Swapping residues in an antibody Fv against a JAB domain-containing protein

The starting design is an antibody Fv modelled against a JAB domain-containing protein from an unclassified Caudoviricetes virus. No experiment backs the structures or outcomes here; all are computed.

Starting design: VH: QVQLVQSGAEVKKPGSSVKVSCKASGGTLKNTLVSWVRQAPGQGLEWMGWIYVTKGKTNYAQKFQGRVIITADESSNTAYMELNSLKSEDTAVYYCAKHQDPKYRISTGGRPHPLDIWGQGTMVTVSS VL: DIVLTQTPLSLPVSLGDQASISCRSSQSLLYGGGNNYLHWYLQKPGQSPKLLIYKASDRYSGVPDRFSGSGSGTDFTLKISRVEAEDLGVYFCSQYQFGRPYTFGAGTKLELK

Target, possibly one domain of the protein: MRLVEVAPDLPQHTLDLLELMAICDAPFESCGVVLKDGSVCRYENVCDEPEHGFDATLEHDLEAVDIIWHSHPNGLQWPSRQDMPTIEEVTGYGHEIRWGIITPGGHINVYVMK

Predicted structure:
Amino acid sequence: MRLVEVAPDLPQHTLDLLELMAICDAPFESCGVVLKDGSVCRYENVCDEPEHGFDATLEHDLEAVDIIWHSHPNGLQWPSRQDMPTIEEVTGYGHEIRWGIITPGGHINVYVMK
Amino acid sequence: QVQLVQSGAEVKKPGSSVKVSCKASGGTLKNTLVSWVRQAPGQGLEWMGWIYVTKGKTNYAQKFQGRVIITADESSNTAYMELNSLKSEDTAVYYCAKHQDPKYRISTGGRPHPLDIWGQGTMVTVSS
Amino acid sequence: DIVLTQTPLSLPVSLGDQASISCRSSQSLLYGGGNNYLHWYLQKPGQSPKLLIYKASDRYSGVPDRFSGSGSGTDFTLKISRVEAEDLGVYFCSQYQFGRPYTFGAGTKLELK
Repeated sequence: MRLVEVAPDLPQHTLDLLELMAICDAPFESCGVVLKDGSVCRYENVCDEPEHGFDATLEHDLEAVDIIWHSHPNGLQWPSRQDMPTIEEVTGYGHEIRWGIITPGGHINVYVMK
Repeated sequence: QVQLVQSGAEVKKPGSSVKVSCKASGGTLKNTLVSWVRQAPGQGLEWMGWIYVTKGKTNYAQKFQGRVIITADESSNTAYMELNSLKSEDTAVYYCAKHQDPKYRISTGGRPHPLDIWGQGTMVTVSS
Repeated sequence: DIVLTQTPLSLPVSLGDQASISCRSSQSLLYGGGNNYLHWYLQKPGQSPKLLIYKASDRYSGVPDRFSGSGSGTDFTLKISRVEAEDLGVYFCSQYQFGRPYTFGAGTKLELK
């Protein structure tokens, strides 16, 4: 399986909210979801080393989720090697989830696992 | 809070099949993994496979591939394990166990998946 | 498959003793976020296993603080500071990585001298 970048297909107001959340949490990783209804939900990152990872309670049914996202304050636009276990696991369960990475400048890159 | 209750003991002849049920109460198996683990008399623990209850995806240990079928019924909150072509070596206690949740956590590095809740076990005896 | 080797296989004790059980992994269990995905279970006679310790050192809910886990990478230890009668049974370490088999150590029987 491999990650493939896809168009975000999100309205500008959603992109703006994601940027704001990532900016507000820097230098810590921000994380959350975009729901299929278009809502943006930020989760509290309780990772022991929040500048380098995220750990959050999943508060939504995965079938209601369009995108699981987190920020990379270090500028990496791609999921890190450490992000891949979660992506592979959720994909392995058969959920159709897109994966979002937000970097400095507020741009989100969106990926799907093929 | 979650409790797993398994079906009763079974005595089987070689070549037959057994199907053990594992019903959850006090919580849902939705978006959880349920594993089946067996223990022959006086022996250690042997993982057989898991099911992701909501989507029905399974993963089987190589040793049991082709003989084990793990299923679940989300509406009845029950998982099942069927073992076919039984041999005397399959005499064991069979446990279901719930993985501590990927549905509760997302994280860098994935999830640790300890088996936090175990059923009481089902003795399956295979004798001619 | 990741092989877990427990020592000793049998550990005779007197009540009140400190007990120490080792688990060695054939591959590192140190994953992202600095976490070691090594777990400990106790199986008392006639009972199903119960989770004691997960992620090498985190006590599961309701587990007494006389149980502690330590170690990293390939070498892990479970300690019981003062053995009580209810602690007797077989201790298993285990590990899991998604997409690979869930594996267990062979067990360590904690029993009275």

Numbering runs sequentially along each chain. Heavy-chain CDR-H3 lies along target residues F54 to L58, forming backbone hydrogen bonds, with I106 among hydrophobic side chains and R105 and R111 paired with target D55. Heavy-chain L33, Y52, K55 and K57 and light-chain F98 gather around target Y93, while heavy-chain K30 and K55 form salt bridges with target D61 and E63. This design is the first running best.

1. True or false: heavy-chain Y52N + I106M binds about as well as the running best? Prediction: false, it binds far worse. Y52 lies against target Y93 and H95, and I106 against target Y43, F54, A56, L58 and I68. The variant cannot be placed reliably, so its contacts are unknown and neither swap can be singled out. Both are dropped.

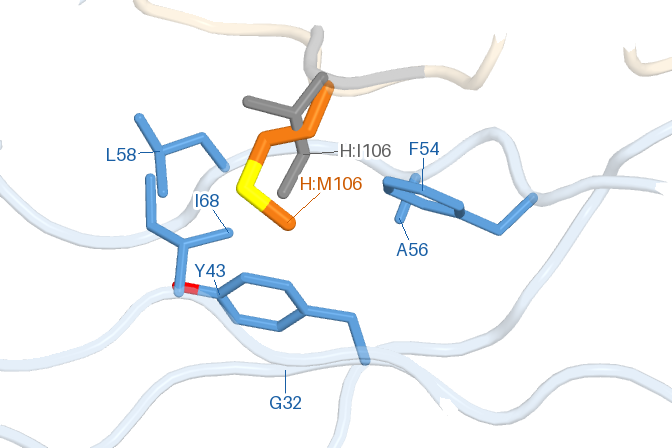
Heavy-chain I106M near target Y43, F54, L58 and I68, with the old side chain gray, the new one orange and target residues blue. Only one of the repeated predictions is pictured each time, with dashes for its possible hydrogen bonds; the text follows the consensus of the predictions, so the two can differ.

2. Should heavy-chain R111K + light-chain G33K be considered a gain-of-binding variant? Prediction: no, binding is neutral. Heavy-chain 111 loses its salt bridge with target D55 and only grazes E89, while the new CDR-L1 lysine pairs with target E49. Loss and gain may cancel, or both may matter little. Neither swap is kept.

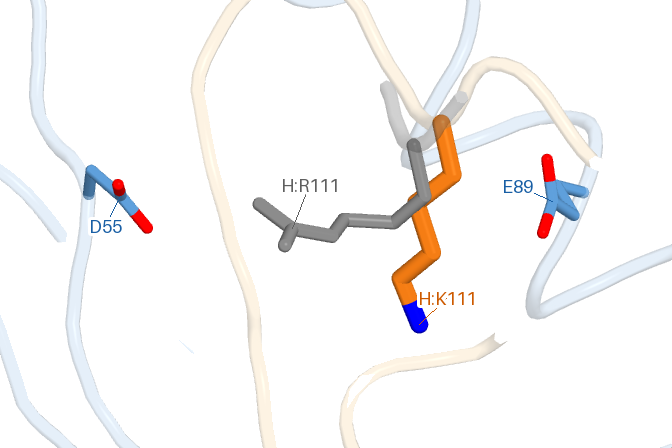
Heavy-chain R111K with target D55 and E89.

3. How does binding shift, if at all, with heavy-chain T108S? Prediction: it hardly shifts. Serine retains the hydrogen bonds to the target F54 backbone but gives up contact with G53 and Q82, suggesting that threonine's methyl group adds little. The running best stands.

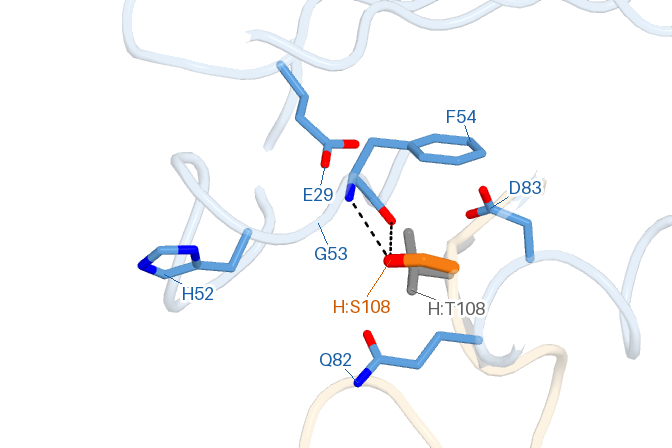
Heavy-chain T108S near target G53, F54 and Q82.

4. Would heavy-chain K55N + T108L lose grip on the target? Prediction: yes, its grip loosens. In CDR-H2, neutral asparagine trades the salt bridge with target E63 for a hydrogen bond to the Y93 backbone. Leucine touches target Q82 and D83 but lacks a hydroxyl for the F54 backbone. Heavy-chain K30 also leaves target D61. Either swap could be responsible, and both are discarded.

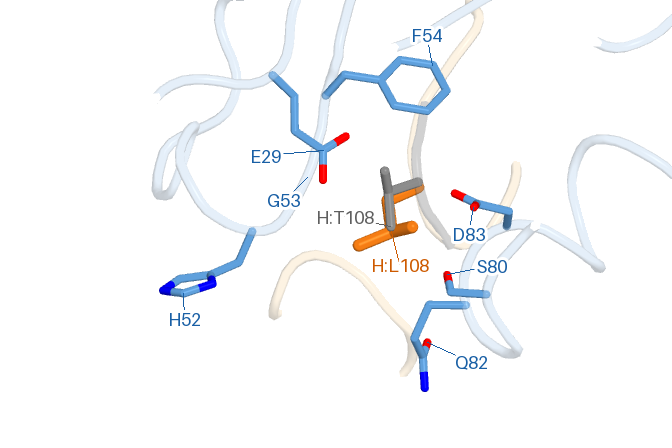
Heavy-chain T108L near target F54, Q82 and D83.

5. True or false: heavy-chain G109S and the running best bind about equally? Prediction: true. The backbone hydrogen bond to target Q82 fades to a faint contact, and heavy-chain R105 slips from target A56 and T57. The contacts do not explain why this costs so little. Glycine stays.

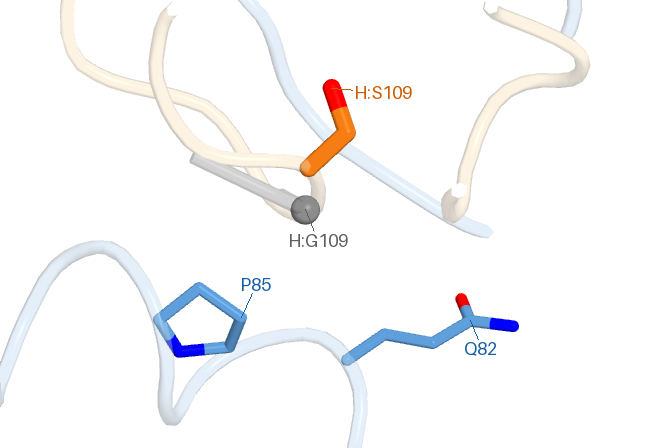
Heavy-chain G109S with target Q82 and P85.

6. Does heavy-chain K103L + R111Y count as a gain-of-binding variant? Prediction: yes, it gains binding. K103 has no stable partner, whereas leucine settles against target L62 and Y93. Tyrosine gives up the salt bridge with target D55 and only brushes E89. Covering hydrophobic surface is a plausible reason, though the swaps are not separated. Both enter the running best.

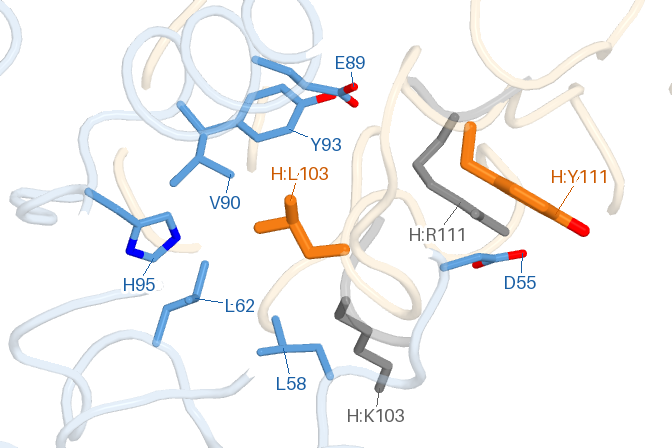
Heavy-chain K103L + R111Y with target D55, L62, E89 and Y93.

7. Can you tell how binding shifts with heavy-chain I106Q? Prediction: it stays about level. Glutamine keeps the backbone hydrogen bond to target A56 and touches L58 and I68, though it loses Y43, F54 and T86. Perhaps the backbone bond and glutamine's methylene groups suffice at this largely hydrophobic site. Isoleucine is retained.

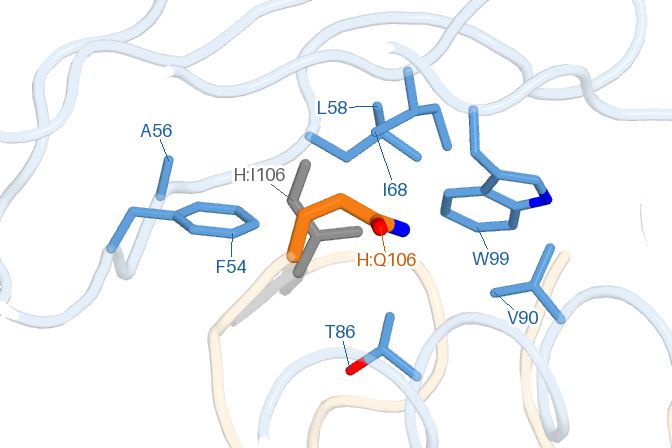
Heavy-chain I106Q near target F54, A56, L58 and I68.

8. If heavy-chain L103F + G109S were made, would it lose grip? Prediction: no, its grip stays much the same. Phenylalanine extends leucine's contact with target L62 and Y93 to V90 and H95, while serine again loses the backbone bond to target Q82. The larger side chain appears to fit without adding much. Neither swap carries forward.

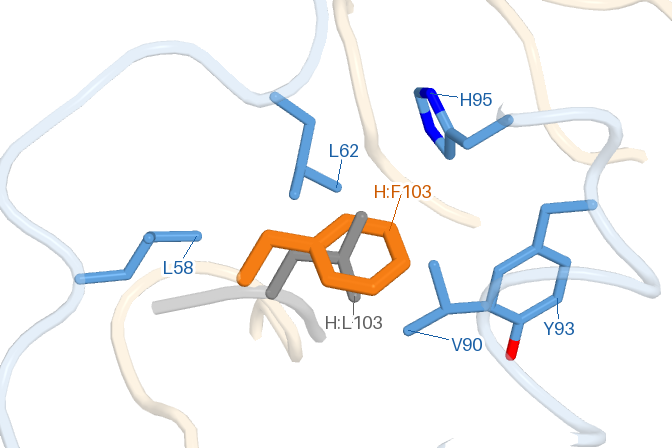
Heavy-chain L103F near target L62, V90, Y93 and H95.

9. True or false: heavy-chain Y111L binds about as well as the running best? Prediction: false, it binds worse. Both side chains merely skim target E89, so direct contacts do not explain the drop. Heavy-chain K55 loses target Y93 and heavy-chain I106 loses target L58, hinting at an indirect effect on how the loops sit. Tyrosine stays.

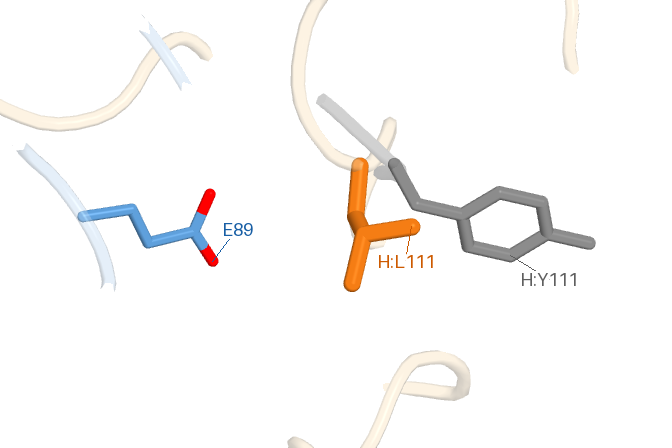
Heavy-chain Y111L beside target E89.

10. Should heavy-chain Y52N alone be considered a gain-of-binding variant? Prediction: no, it loses a great deal of binding. Asparagine still hydrogen-bonds to target H95 and adds a bond to the Y93 backbone, but the ring's broad contact with both is gone. Heavy-chain K55 and L103 also lose target Y93. New polar contacts apparently cannot replace that nonpolar cover. The swap is dropped, and it could account for design 1 by itself.

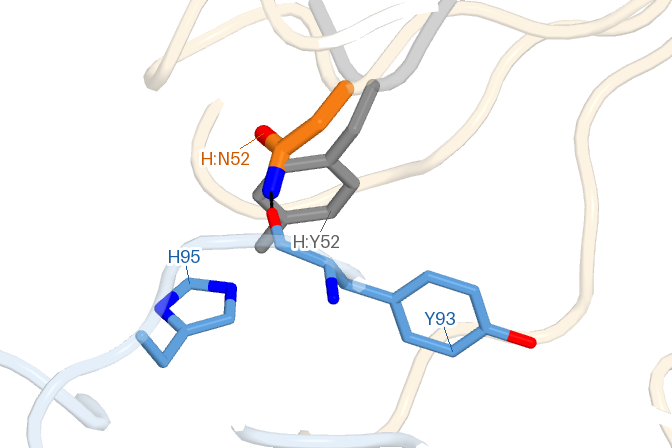
Heavy-chain Y52N with target Y93 and H95.

11. Which way, if any, does binding shift with heavy-chain Y52W + R105Y? Prediction: it shifts downward. Tryptophan preserves the contacts with target Y93 and H95. Tyrosine at 105 forfeits the salt bridge with target D55 and the hydrogen bond to T57, leaving only glancing contacts. That makes R105Y the likelier cause, though it is not tested alone. Neither is kept.

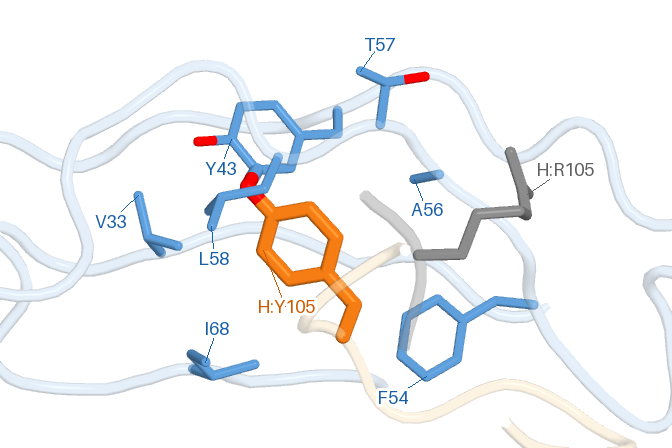
Heavy-chain R105Y near target F54, A56, T57 and L58, with the old binder laid onto the new pose.

12. Would heavy-chain P102S loosen the grip on the target? Prediction: no, its grip tightens. Proline touches target Y93, while serine has no lasting partner. Neighbouring heavy-chain L103 gains target V90, although heavy-chain K55 loses target Y93 and G94. Removing proline's rigid ring may let CDR-H3 settle better, but the contacts alone do not establish this. The swap joins the running best.

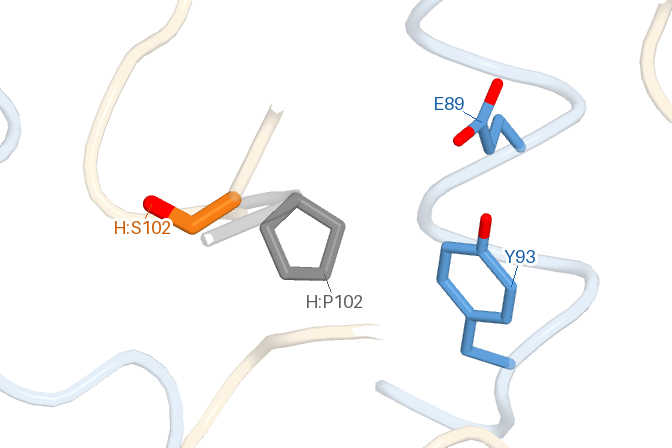
Heavy-chain P102S with target E89 and Y93.

13. True or false: heavy-chain K57Q + P114Y and the running best bind about equally? Prediction: false, the variant binds worse. Position 57 only grazes target G92 and Y93 either way, and 114 has no consistent target contact. Heavy-chain L103, R105 and Y111 lose target V90, A56 and T86 respectively, so CDR-H3 may be disturbed indirectly. The cause is unresolved, and both swaps are discarded.

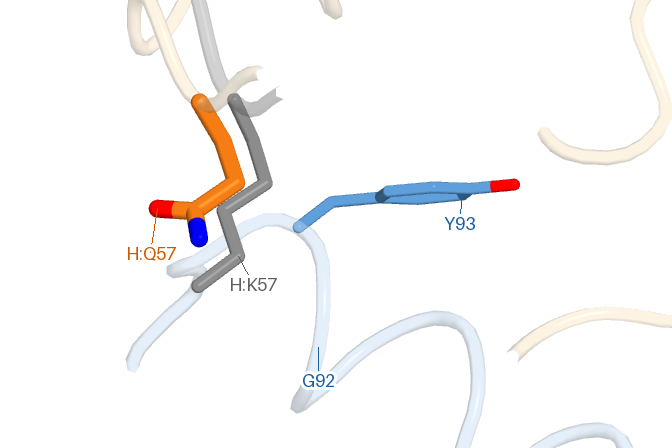
Heavy-chain K57Q with target G92 and Y93.

14. Is heavy-chain T108S + P112V a gain-of-binding variant? Prediction: no, binding is about neutral. Serine again holds the target F54 backbone while releasing G53 and Q82. Neither proline nor valine at 112 engages the target steadily, so removing a proline is no general recipe. The running best is unchanged.

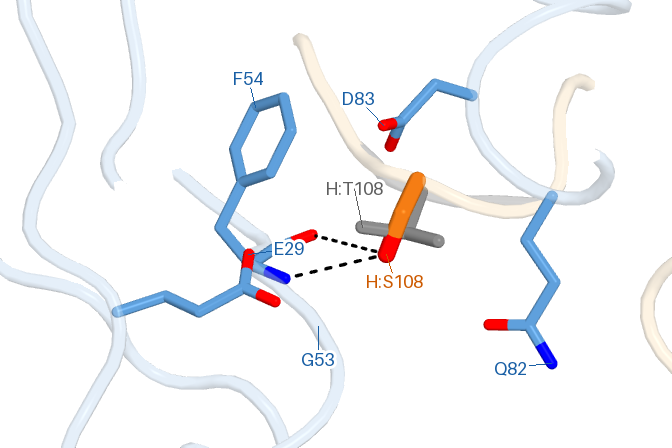
Heavy-chain T108S near target G53, F54 and Q82.

15. How does binding respond to heavy-chain S107R? Prediction: it shifts upward. Serine already rests against target D55, with a backbone hydrogen bond to T86. Arginine keeps both and adds a salt bridge with D55, while heavy-chain I106 gains target G32. A positive charge beside this aspartate probably explains the gain. The swap enters the running best.

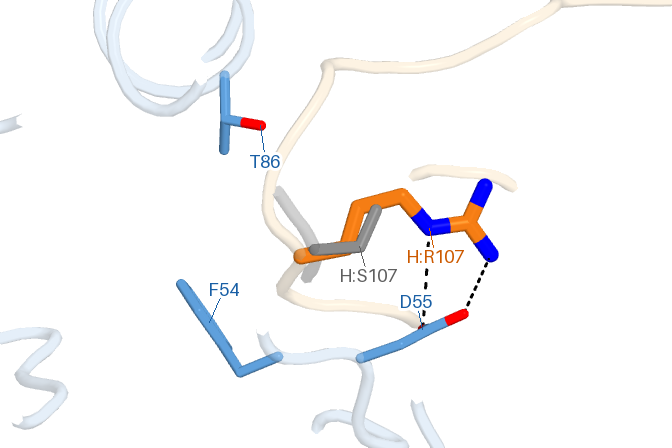
Heavy-chain S107R with target F54, D55 and T86.

16. If heavy-chain Y52L were made, would it lose grip? Prediction: no, its grip is about the same. Leucine stays against target Y93 but gives up H95, hydrogen bond included. Asparagine keeps that bond and fares far worse, so nonpolar contact with Y93 seems to be what counts. Tyrosine remains.

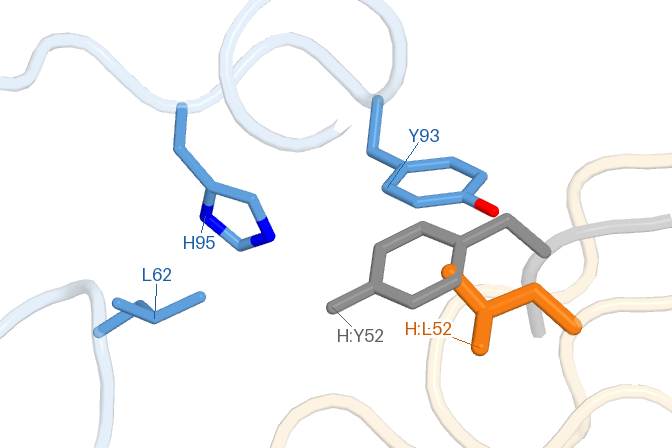
Heavy-chain Y52L with target L62, Y93 and H95.

17. True or false: heavy-chain K57R binds about as well as the running best? Prediction: true. Where lysine makes only fleeting contact, arginine hydrogen-bonds to the target G92 backbone and leans on Y93. These additions may be too exposed to water to pay off. The swap is not kept.

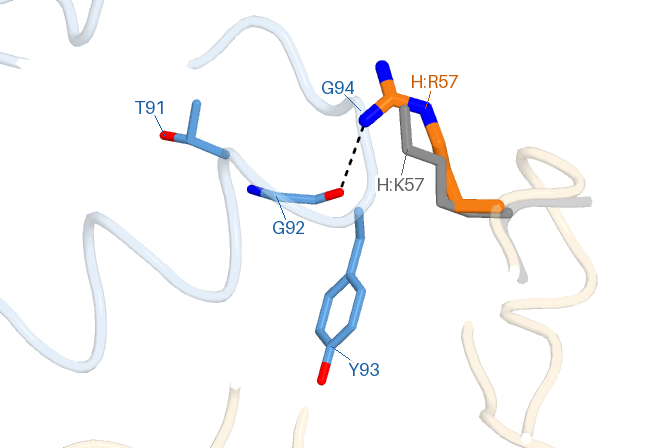
Heavy-chain K57R near target G92 and Y93.

The overall best is design 15, carrying heavy-chain P102S + K103L + S107R + R111Y. It is predicted to bind far better than the start, with a confidently modelled interface.

Final design: VH: QVQLVQSGAEVKKPGSSVKVSCKASGGTLKNTLVSWVRQAPGQGLEWMGWIYVTKGKTNYAQKFQGRVIITADESSNTAYMELNSLKSEDTAVYYCAKHQDSLYRIRTGGYPHPLDIWGQGTMVTVSS VL: DIVLTQTPLSLPVSLGDQASISCRSSQSLLYGGGNNYLHWYLQKPGQSPKLLIYKASDRYSGVPDRFSGSGSGTDFTLKISRVEAEDLGVYFCSQYQFGRPYTFGAGTKLELK

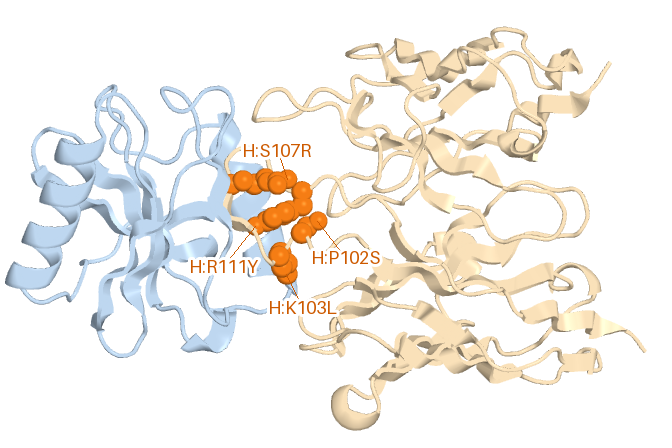
The final complex, with the target pale blue, the binder pale orange and side chains that differ from the start as orange spheres.

Against this target, the predictions favor nonpolar cover around Y93 and L62. Tyrosine or leucine serves at heavy-chain 52, and leucine or phenylalanine at 103, with heavy-chain L33 and W50 and light-chain F98 also meeting target Y93. They also favor CDR-H3 backbone pairing along target F54 to L58, with arginine at heavy-chain 107, and probably 105, facing target D55. Heavy-chain 106 accepts isoleucine or glutamine, and 108 a small hydroxyl side chain. Serine is preferred to proline at 102, and tyrosine to leucine at 111. Heavy-chain K30 and K55 complement target D61 and E63.

The clearest swap to avoid is heavy-chain Y52N, followed by Y111L. The heavy-chain pairs K55N + T108L, Y52W + R105Y and K57Q + P114Y are also disfavored, though the blame within each remains open. Extra contacts alone do not guarantee better predicted binding.